Q: What is the target, and how does the starting design sit on it?

A: The target is a PilZ domain-containing protein from Rhizobiaceae, possibly just one domain of it. All structures and outcomes here come from a structural model and are plausible but untested.

Q: Here is the target: MTTVSPDSPEGRASTRKRTFFGAKIIFNDGRSVFDCTVRNLSDTGAMIQIENPLSAPNSFHLQLSDNRLWACQVRWRKINSMGIQFV

And the starting 69-residue minibinder: SSELEEEMREIRREQKKLFEMYMRQMAEENGGEEPEFDEEEFRRFLREQMKSFRDFMRENFLGAEEEEQ

Modelled complex:
Amino acid sequence: MTTVSPDSPEGRASTRKRTFFGAKIIFNDGRSVFDCTVRNLSDTGAMIQIENPLSAPNSFHLQLSDNRLWACQVRWRKINSMGIQFV
Amino acid sequence: SSELEEEMREIRREQKKLFEMYMRQMAEENGGEEPEFDEEEFRRFLREQMKSFRDFMRENFLGAEEEEQ
Repeated sequence: MTTVSPDSPEGRASTRKRTFFGAKIIFNDGRSVFDCTVRNLSDTGAMIQIENPLSAPNSFHLQLSDNRLWACQVRWRKINSMGIQFV
Repeated sequence: SSELEEEMREIRREQKKLFEMYMRQMAEENGGEEPEFDEEEFRRFLREQMKSFRDFMRENFLGAEEEEQ
């Protein structure tokens, strides 16, 4: 079964990056923190794993392992995951 | 394509469960009874979630933006 591979530019800023990082969802002025795992990351958004996605608000900050905070908005939810957009 | 169709079916099943969990959470916050399942509201909820998923993938992971006709 032979499939022609599409061109996959590497090193481009818009290229999807497959990573698995622990991260934190922070809201309620820092008083509420949920653990999550980032599964996919791009320059503009991410897909993350989270145990209780309905418990997170539609807007929050994502804290990565380097302690940087990213303002996020939720775009879709599944039972154990969600898609977020960086703002 | 068959994997995408299967994922879309799973999303529909999960979205009904998610909608029911949302309704339960609202009832707990208000101290009231769970509302009866409203199929028309669920279909609207589902349509919005599916649109958001497609738009999200297009904007953040698939790249090109195309107008729907």

Which parts meet?

A: The binder's first helix lies against the target's L54, R77 and I79. Its second sets F53 against the target's W76, F56 against M47, R75, W76, G83 and I84, and F61 against R16, N40, L41, S42, A46 and M47. Binder N60 hydrogen-bonds to target S42 and T44.

Q: Binder Q25 grazes target L54, and L62, in a loop, has no lasting contact. What does Q25K+L62F do?

A: Computed binding holds about level, so the starting design remains the incumbent. K25 hydrogen-bonds to the target's L54 backbone, with no evident payoff, and F62 finds no partner.

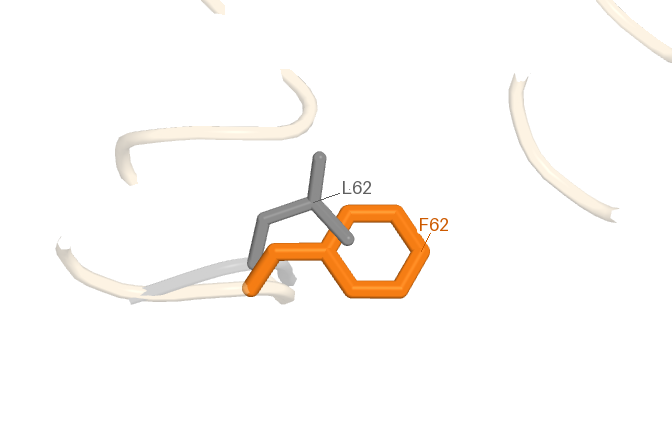
L62F, with no target residue near enough to draw; close-ups show old side chains in gray, new ones in orange and target residues in blue. In every panel, a dashed line is a polar contact in that particular model; a bond that most other predictions lack is treated as absent in the text.

Q: What about F53D+F56Q, replacing the two rings against the target's W76?

A: It underperforms in silico, and the model cannot place it reliably. Polar side chains probably make poor cover for the greasy surface around target M47 and W76.

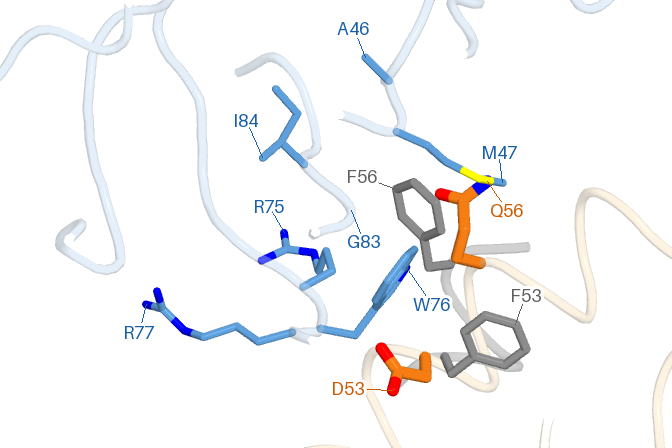
F53D+F56Q laid onto the earlier pose, with target M47, R75 and W76.

Q: Neither I11 nor D55 consistently reaches the target. How does I11M+D55E fare?

A: Computed binding goes up sharply, making this the incumbent. M11 rests against the target's W76 and K78, while E55 forms a salt bridge with its R75. Both side chains are longer, so extra reach may explain the gain, though their shares cannot be separated.

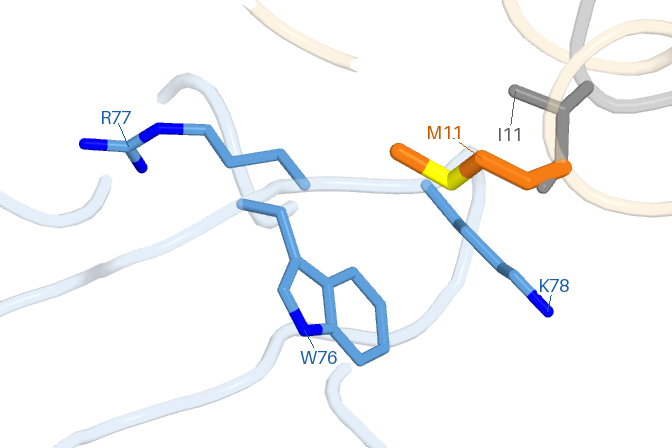
I11M with target W76, R77 and K78.

Q: Binder L18 touches target L54, R77, K78 and I79, and E55 has that salt bridge. And L18W+E55R?

A: This variant underperforms badly in silico. W18 keeps most of those neighbours, but R55 has no partner. Binder E59 also loses its bridge to target R75, and N60 its bond to the target's G45 backbone. Charge repulsion near R75 and crowding by tryptophan are both plausible.

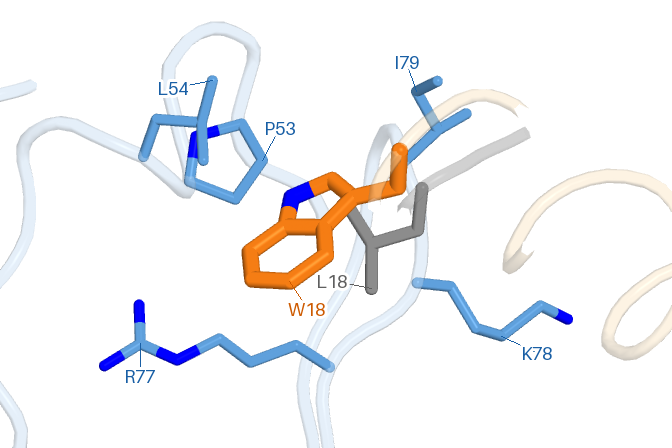
L18W with target L54, R77, K78 and I79.

Q: K17E+F53Y changes residues lying on the target's I79 and W76, respectively. What happens?

A: Computed binding goes down. Both contacts persist, so they don't explain the decline; the reversed charge or the added hydroxyl could be responsible.

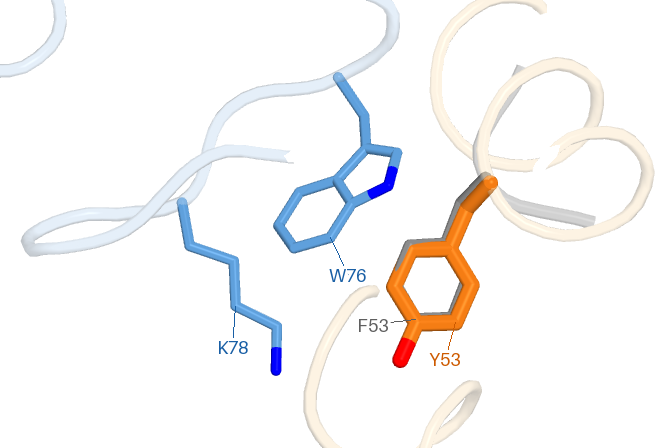
F53Y with target W76 and K78.

Q: L18V+Y22L revisits binder L18, beside target L54 and R77 through I79, and replaces a tyrosine that only brushes L54. The result?

A: It outperforms the incumbent in silico and takes its place. V18 touches just the target's K78 and I79, while L22 settles against L54. The smaller nonpolar pair may fit better, even though binder Q49 loses a hydrogen bond to the target's R77 backbone.

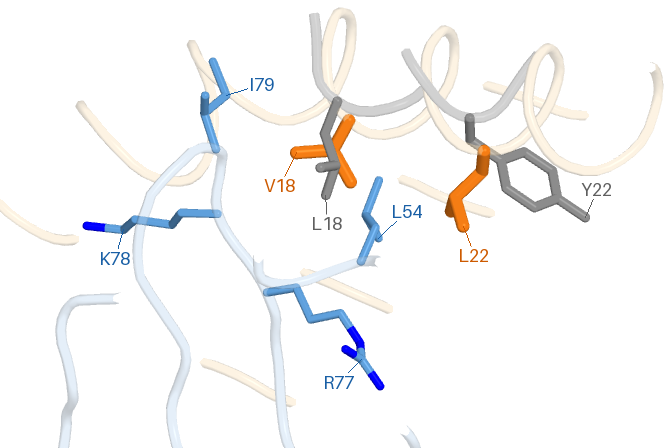
L18V+Y22L with target L54, R77, K78 and I79.

Q: Binder E14 lies along target K78 and I79, hydrogen-bonding to the I79 backbone, and L22 meets L54. What comes of E14W+L22M?

A: Computed binding drops steeply, and no dependable pose emerges. Tryptophan may be too bulky here and unable to reproduce that bond, although L22M could contribute.

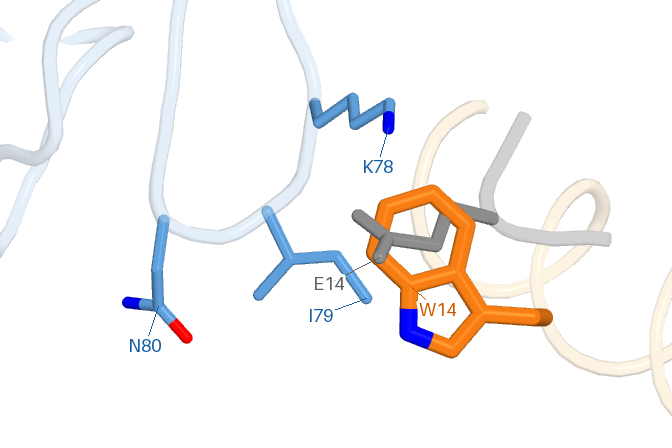
E14W laid onto the earlier pose, with target K78, I79 and N80.

Q: Binder E3 forms salt bridges with target R16 and R18, while L4 has no regular partner. How about E3Q+L4N?

A: The variant underperforms by a wide margin in silico. Neither new residue holds the target, and binder M11 loses target W76. The missing bridges might matter, or asparagine, a poor helix former, might unsettle the first helix.

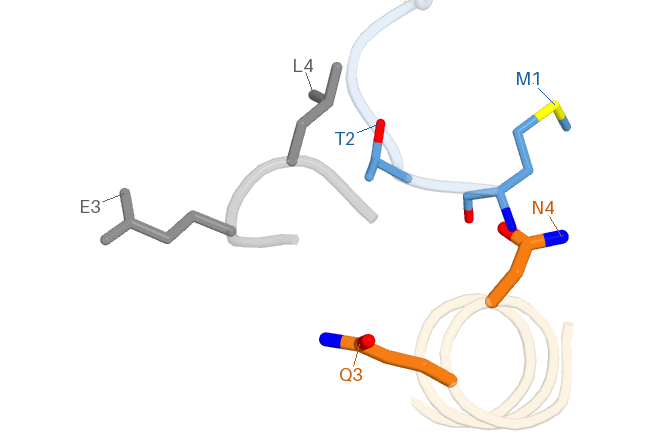
E3Q+L4N, with the old binder laid onto the new pose, near target M1 and T2.

Q: E3Q+K17I alters the same bridging glutamate, plus the lysine on target I79. Where does that land?

A: Computed binding is essentially unchanged, and the incumbent stays. I17 still touches the target's I79, and the bridges vanish again. They therefore seem dispensable, pointing to L4N in the previous variant, unless I17 compensates here.

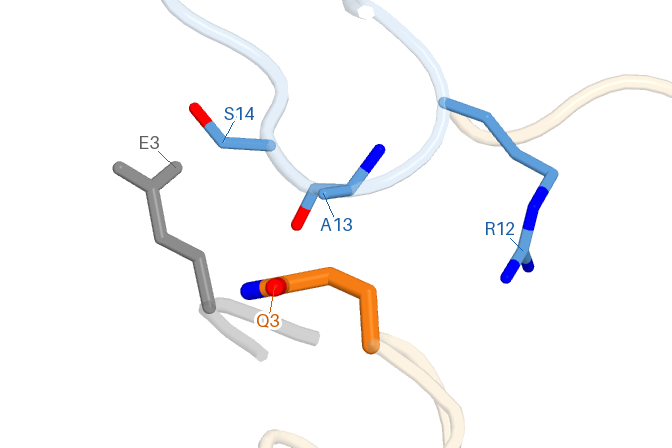
E3Q, with the old binder laid onto the new pose, near target R12, A13 and S14.

Q: And E3T+V18T, changing that glutamate and the valine against target K78 and I79?

A: Computed binding goes down a long way. T3 makes no bridges, and T18 only skims the target. Binder E14 loses target I79 and M21 loses target L54, although Q49 regains its backbone bond. Since threonine is about valine's size, its polarity is a likely culprit.

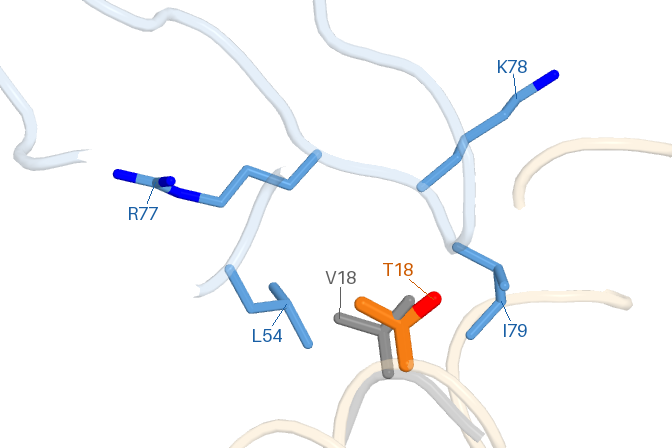
V18T with target L54, R77, K78 and I79.

Q: Binder E7 pairs with target R16 and K78, while N60 hydrogen-bonds to S42, T44 and Q85. What does E7G+N60V give?

A: It underperforms severely in silico, leaving its placement uncertain. Glycine cannot form salt bridges and tends to loosen helices, while valine has no side-chain hydrogen bonds. Either loss could be decisive.

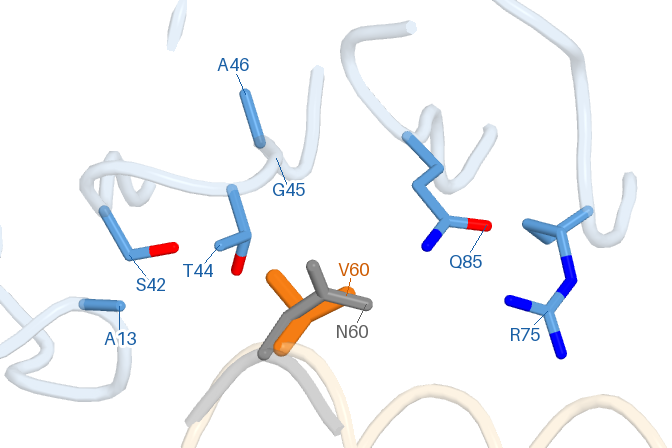
N60V with target S42, T44, R75 and Q85.

Q: E14V+M21V changes the binder's link to the target's I79 backbone and a methionine on its L54. How does it do?

A: There is a large fall in computed binding. V21 still meets target L54, but V14 touches only K78, without the hydrogen bond. Farther off, binder N60 and F61 lose target S42 and L41, respectively. Losing the bond to I79 may loosen the whole arrangement.

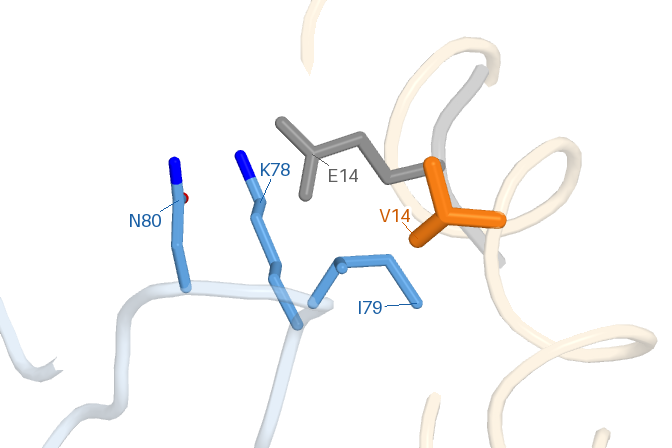
E14V with target K78, I79 and N80.

Q: Binder L22 sits on target L54, which Q25 hardly reaches. What about L22Y+Q25M?

A: It ties with the incumbent in silico and is not kept. Y22 only grazes the target's L54 while M25 packs against it, so one contact may simply substitute for another.

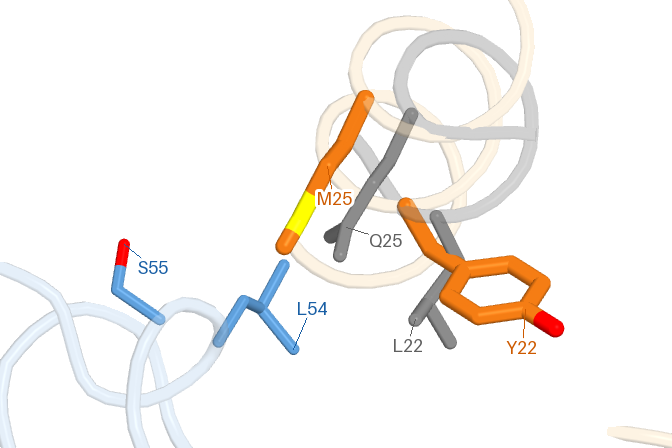
L22Y+Q25M with target L54 and S55.

Q: F53Y+F56V alters the ring on target W76 and the one spanning M47, R75, W76, G83 and I84. What follows?

A: Computed binding goes down heavily, with no trustworthy pose. Valine is probably too small to cover that patch, though F53Y also appeared in an earlier decline.

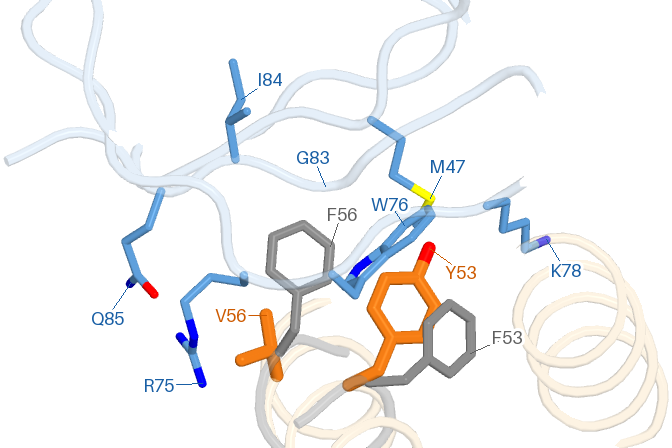
F53Y+F56V laid onto the earlier pose, with target M47, R75, W76 and I84.

Q: Binder L4 has no stable contact, K17 touches target I79, and F53 touches W76. What of L4M+K17Q+F53L?

A: This one underperforms markedly in silico. M4 remains free, and Q17 and L53 keep their partners, but the binder shifts and its M11 leaves target W76. Leucine may support that region less well than a flat ring, though no mutation is isolated.

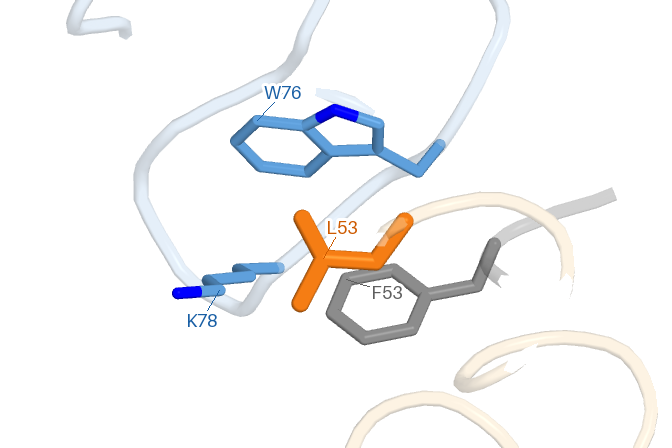
F53L with target W76 and K78.

Q: Binder Q15 hydrogen-bonds to the target's R77 backbone, and F56 and F61 flank its M47. How does Q15E+F56I+F61L come out?

A: Computed binding plunges, and the model settles on no convincing pose. Both ring replacements stay hydrophobic, suggesting that size and shape matter too. Glutamate also cannot donate a hydrogen bond as glutamine does.

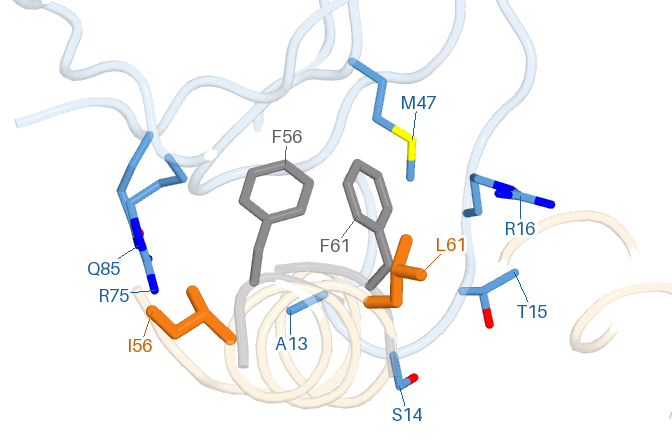
F56I+F61L laid onto the earlier pose, with target R16, M47 and R75.

Q: Binder E14 holds target K78 and I79, Q25 brushes L54, and loop residue E36 has no steady partner. And E14Q+Q25K+E36P?

A: Computed binding goes up, and this becomes the incumbent. Q14 preserves the packing and backbone bond, K25 lies against target L54, and P36 stays clear. Glutamine's amide may suit the backbone better, or proline may stiffen the loop. Q25K brought no gain when paired with L62F, so credit remains uncertain.

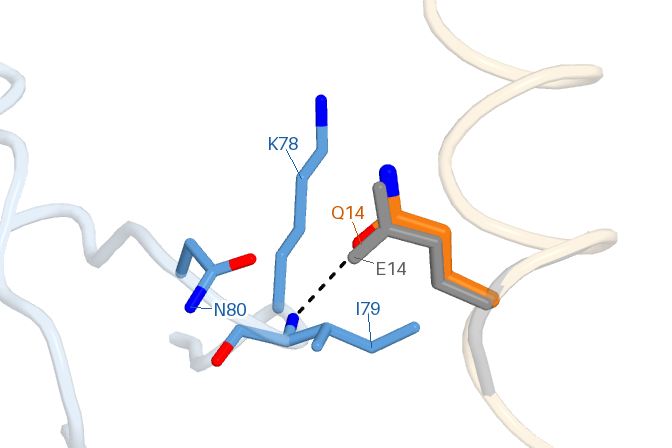
E14Q with target K78, I79 and N80.

Q: Binder E7 bridges to target R16, and M11 rests on W76 and K78. What does E7W+M11W do?

A: It underperforms in silico. W7 touches target S8 instead, and W11 keeps only K78. The pose shifts, costing binder N60 its bond to target G45 and F53 its contact with target K78. The bulky rings may displace the first helix.

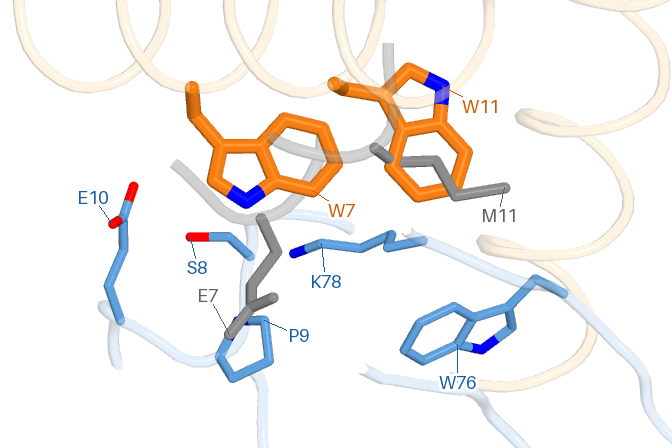
E7W+M11W, with the old binder laid onto the new pose, near target S8, W76 and K78.

Q: Which design is best overall?

A: The one carrying I11M+D55E, L18V+Y22L and E14Q+Q25K+E36P. It far outperforms the start in silico, with a confidently predicted interface. Binder E59, rather than E55, supplies its salt bridge to target R75.

Its sequence is: SSELEEEMREMRRQQKKVFEMLMRKMAEENGGEEPPFDEEEFRRFLREQMKSFREFMRENFLGAEEEEQ

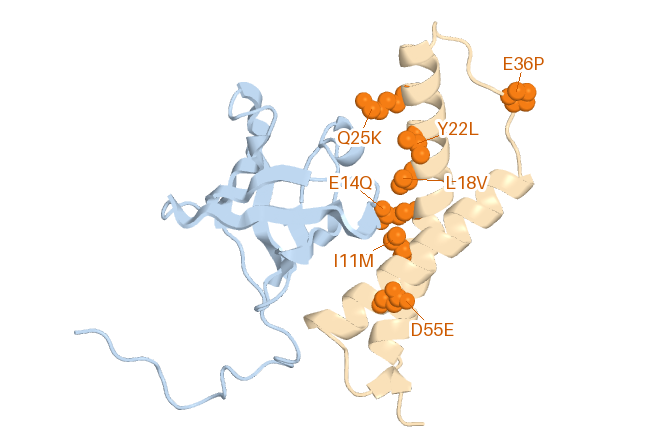
The final complex, with the target pale blue, the binder pale orange and side chains that differ from the start as orange spheres.

Q: What does this target want from a binder?

A: The predictions favor phenylalanines at binder positions 53, 56 and 61, covering the target's W76, M47 and the stretch from N40 to A46. Nearby, they favor asparagine at 60 for hydrogen bonds around target T44, and acidic residues near target R75.

On the first helix, they favor glutamate at 7 facing target R16, methionine at 11 on W76 and K78, and glutamines at 14 and 15 for the I79 and R77 backbone. A compact nonpolar residue suits 18, while 21, 22 and 25 cover target L54.

They disfavor tryptophan along that helix, threonine at 18, arginine at 55, losing the hydrogen bonds at 14 or 60, and replacing the phenylalanines. Every variant combines mutations, so each single-position preference remains an inference.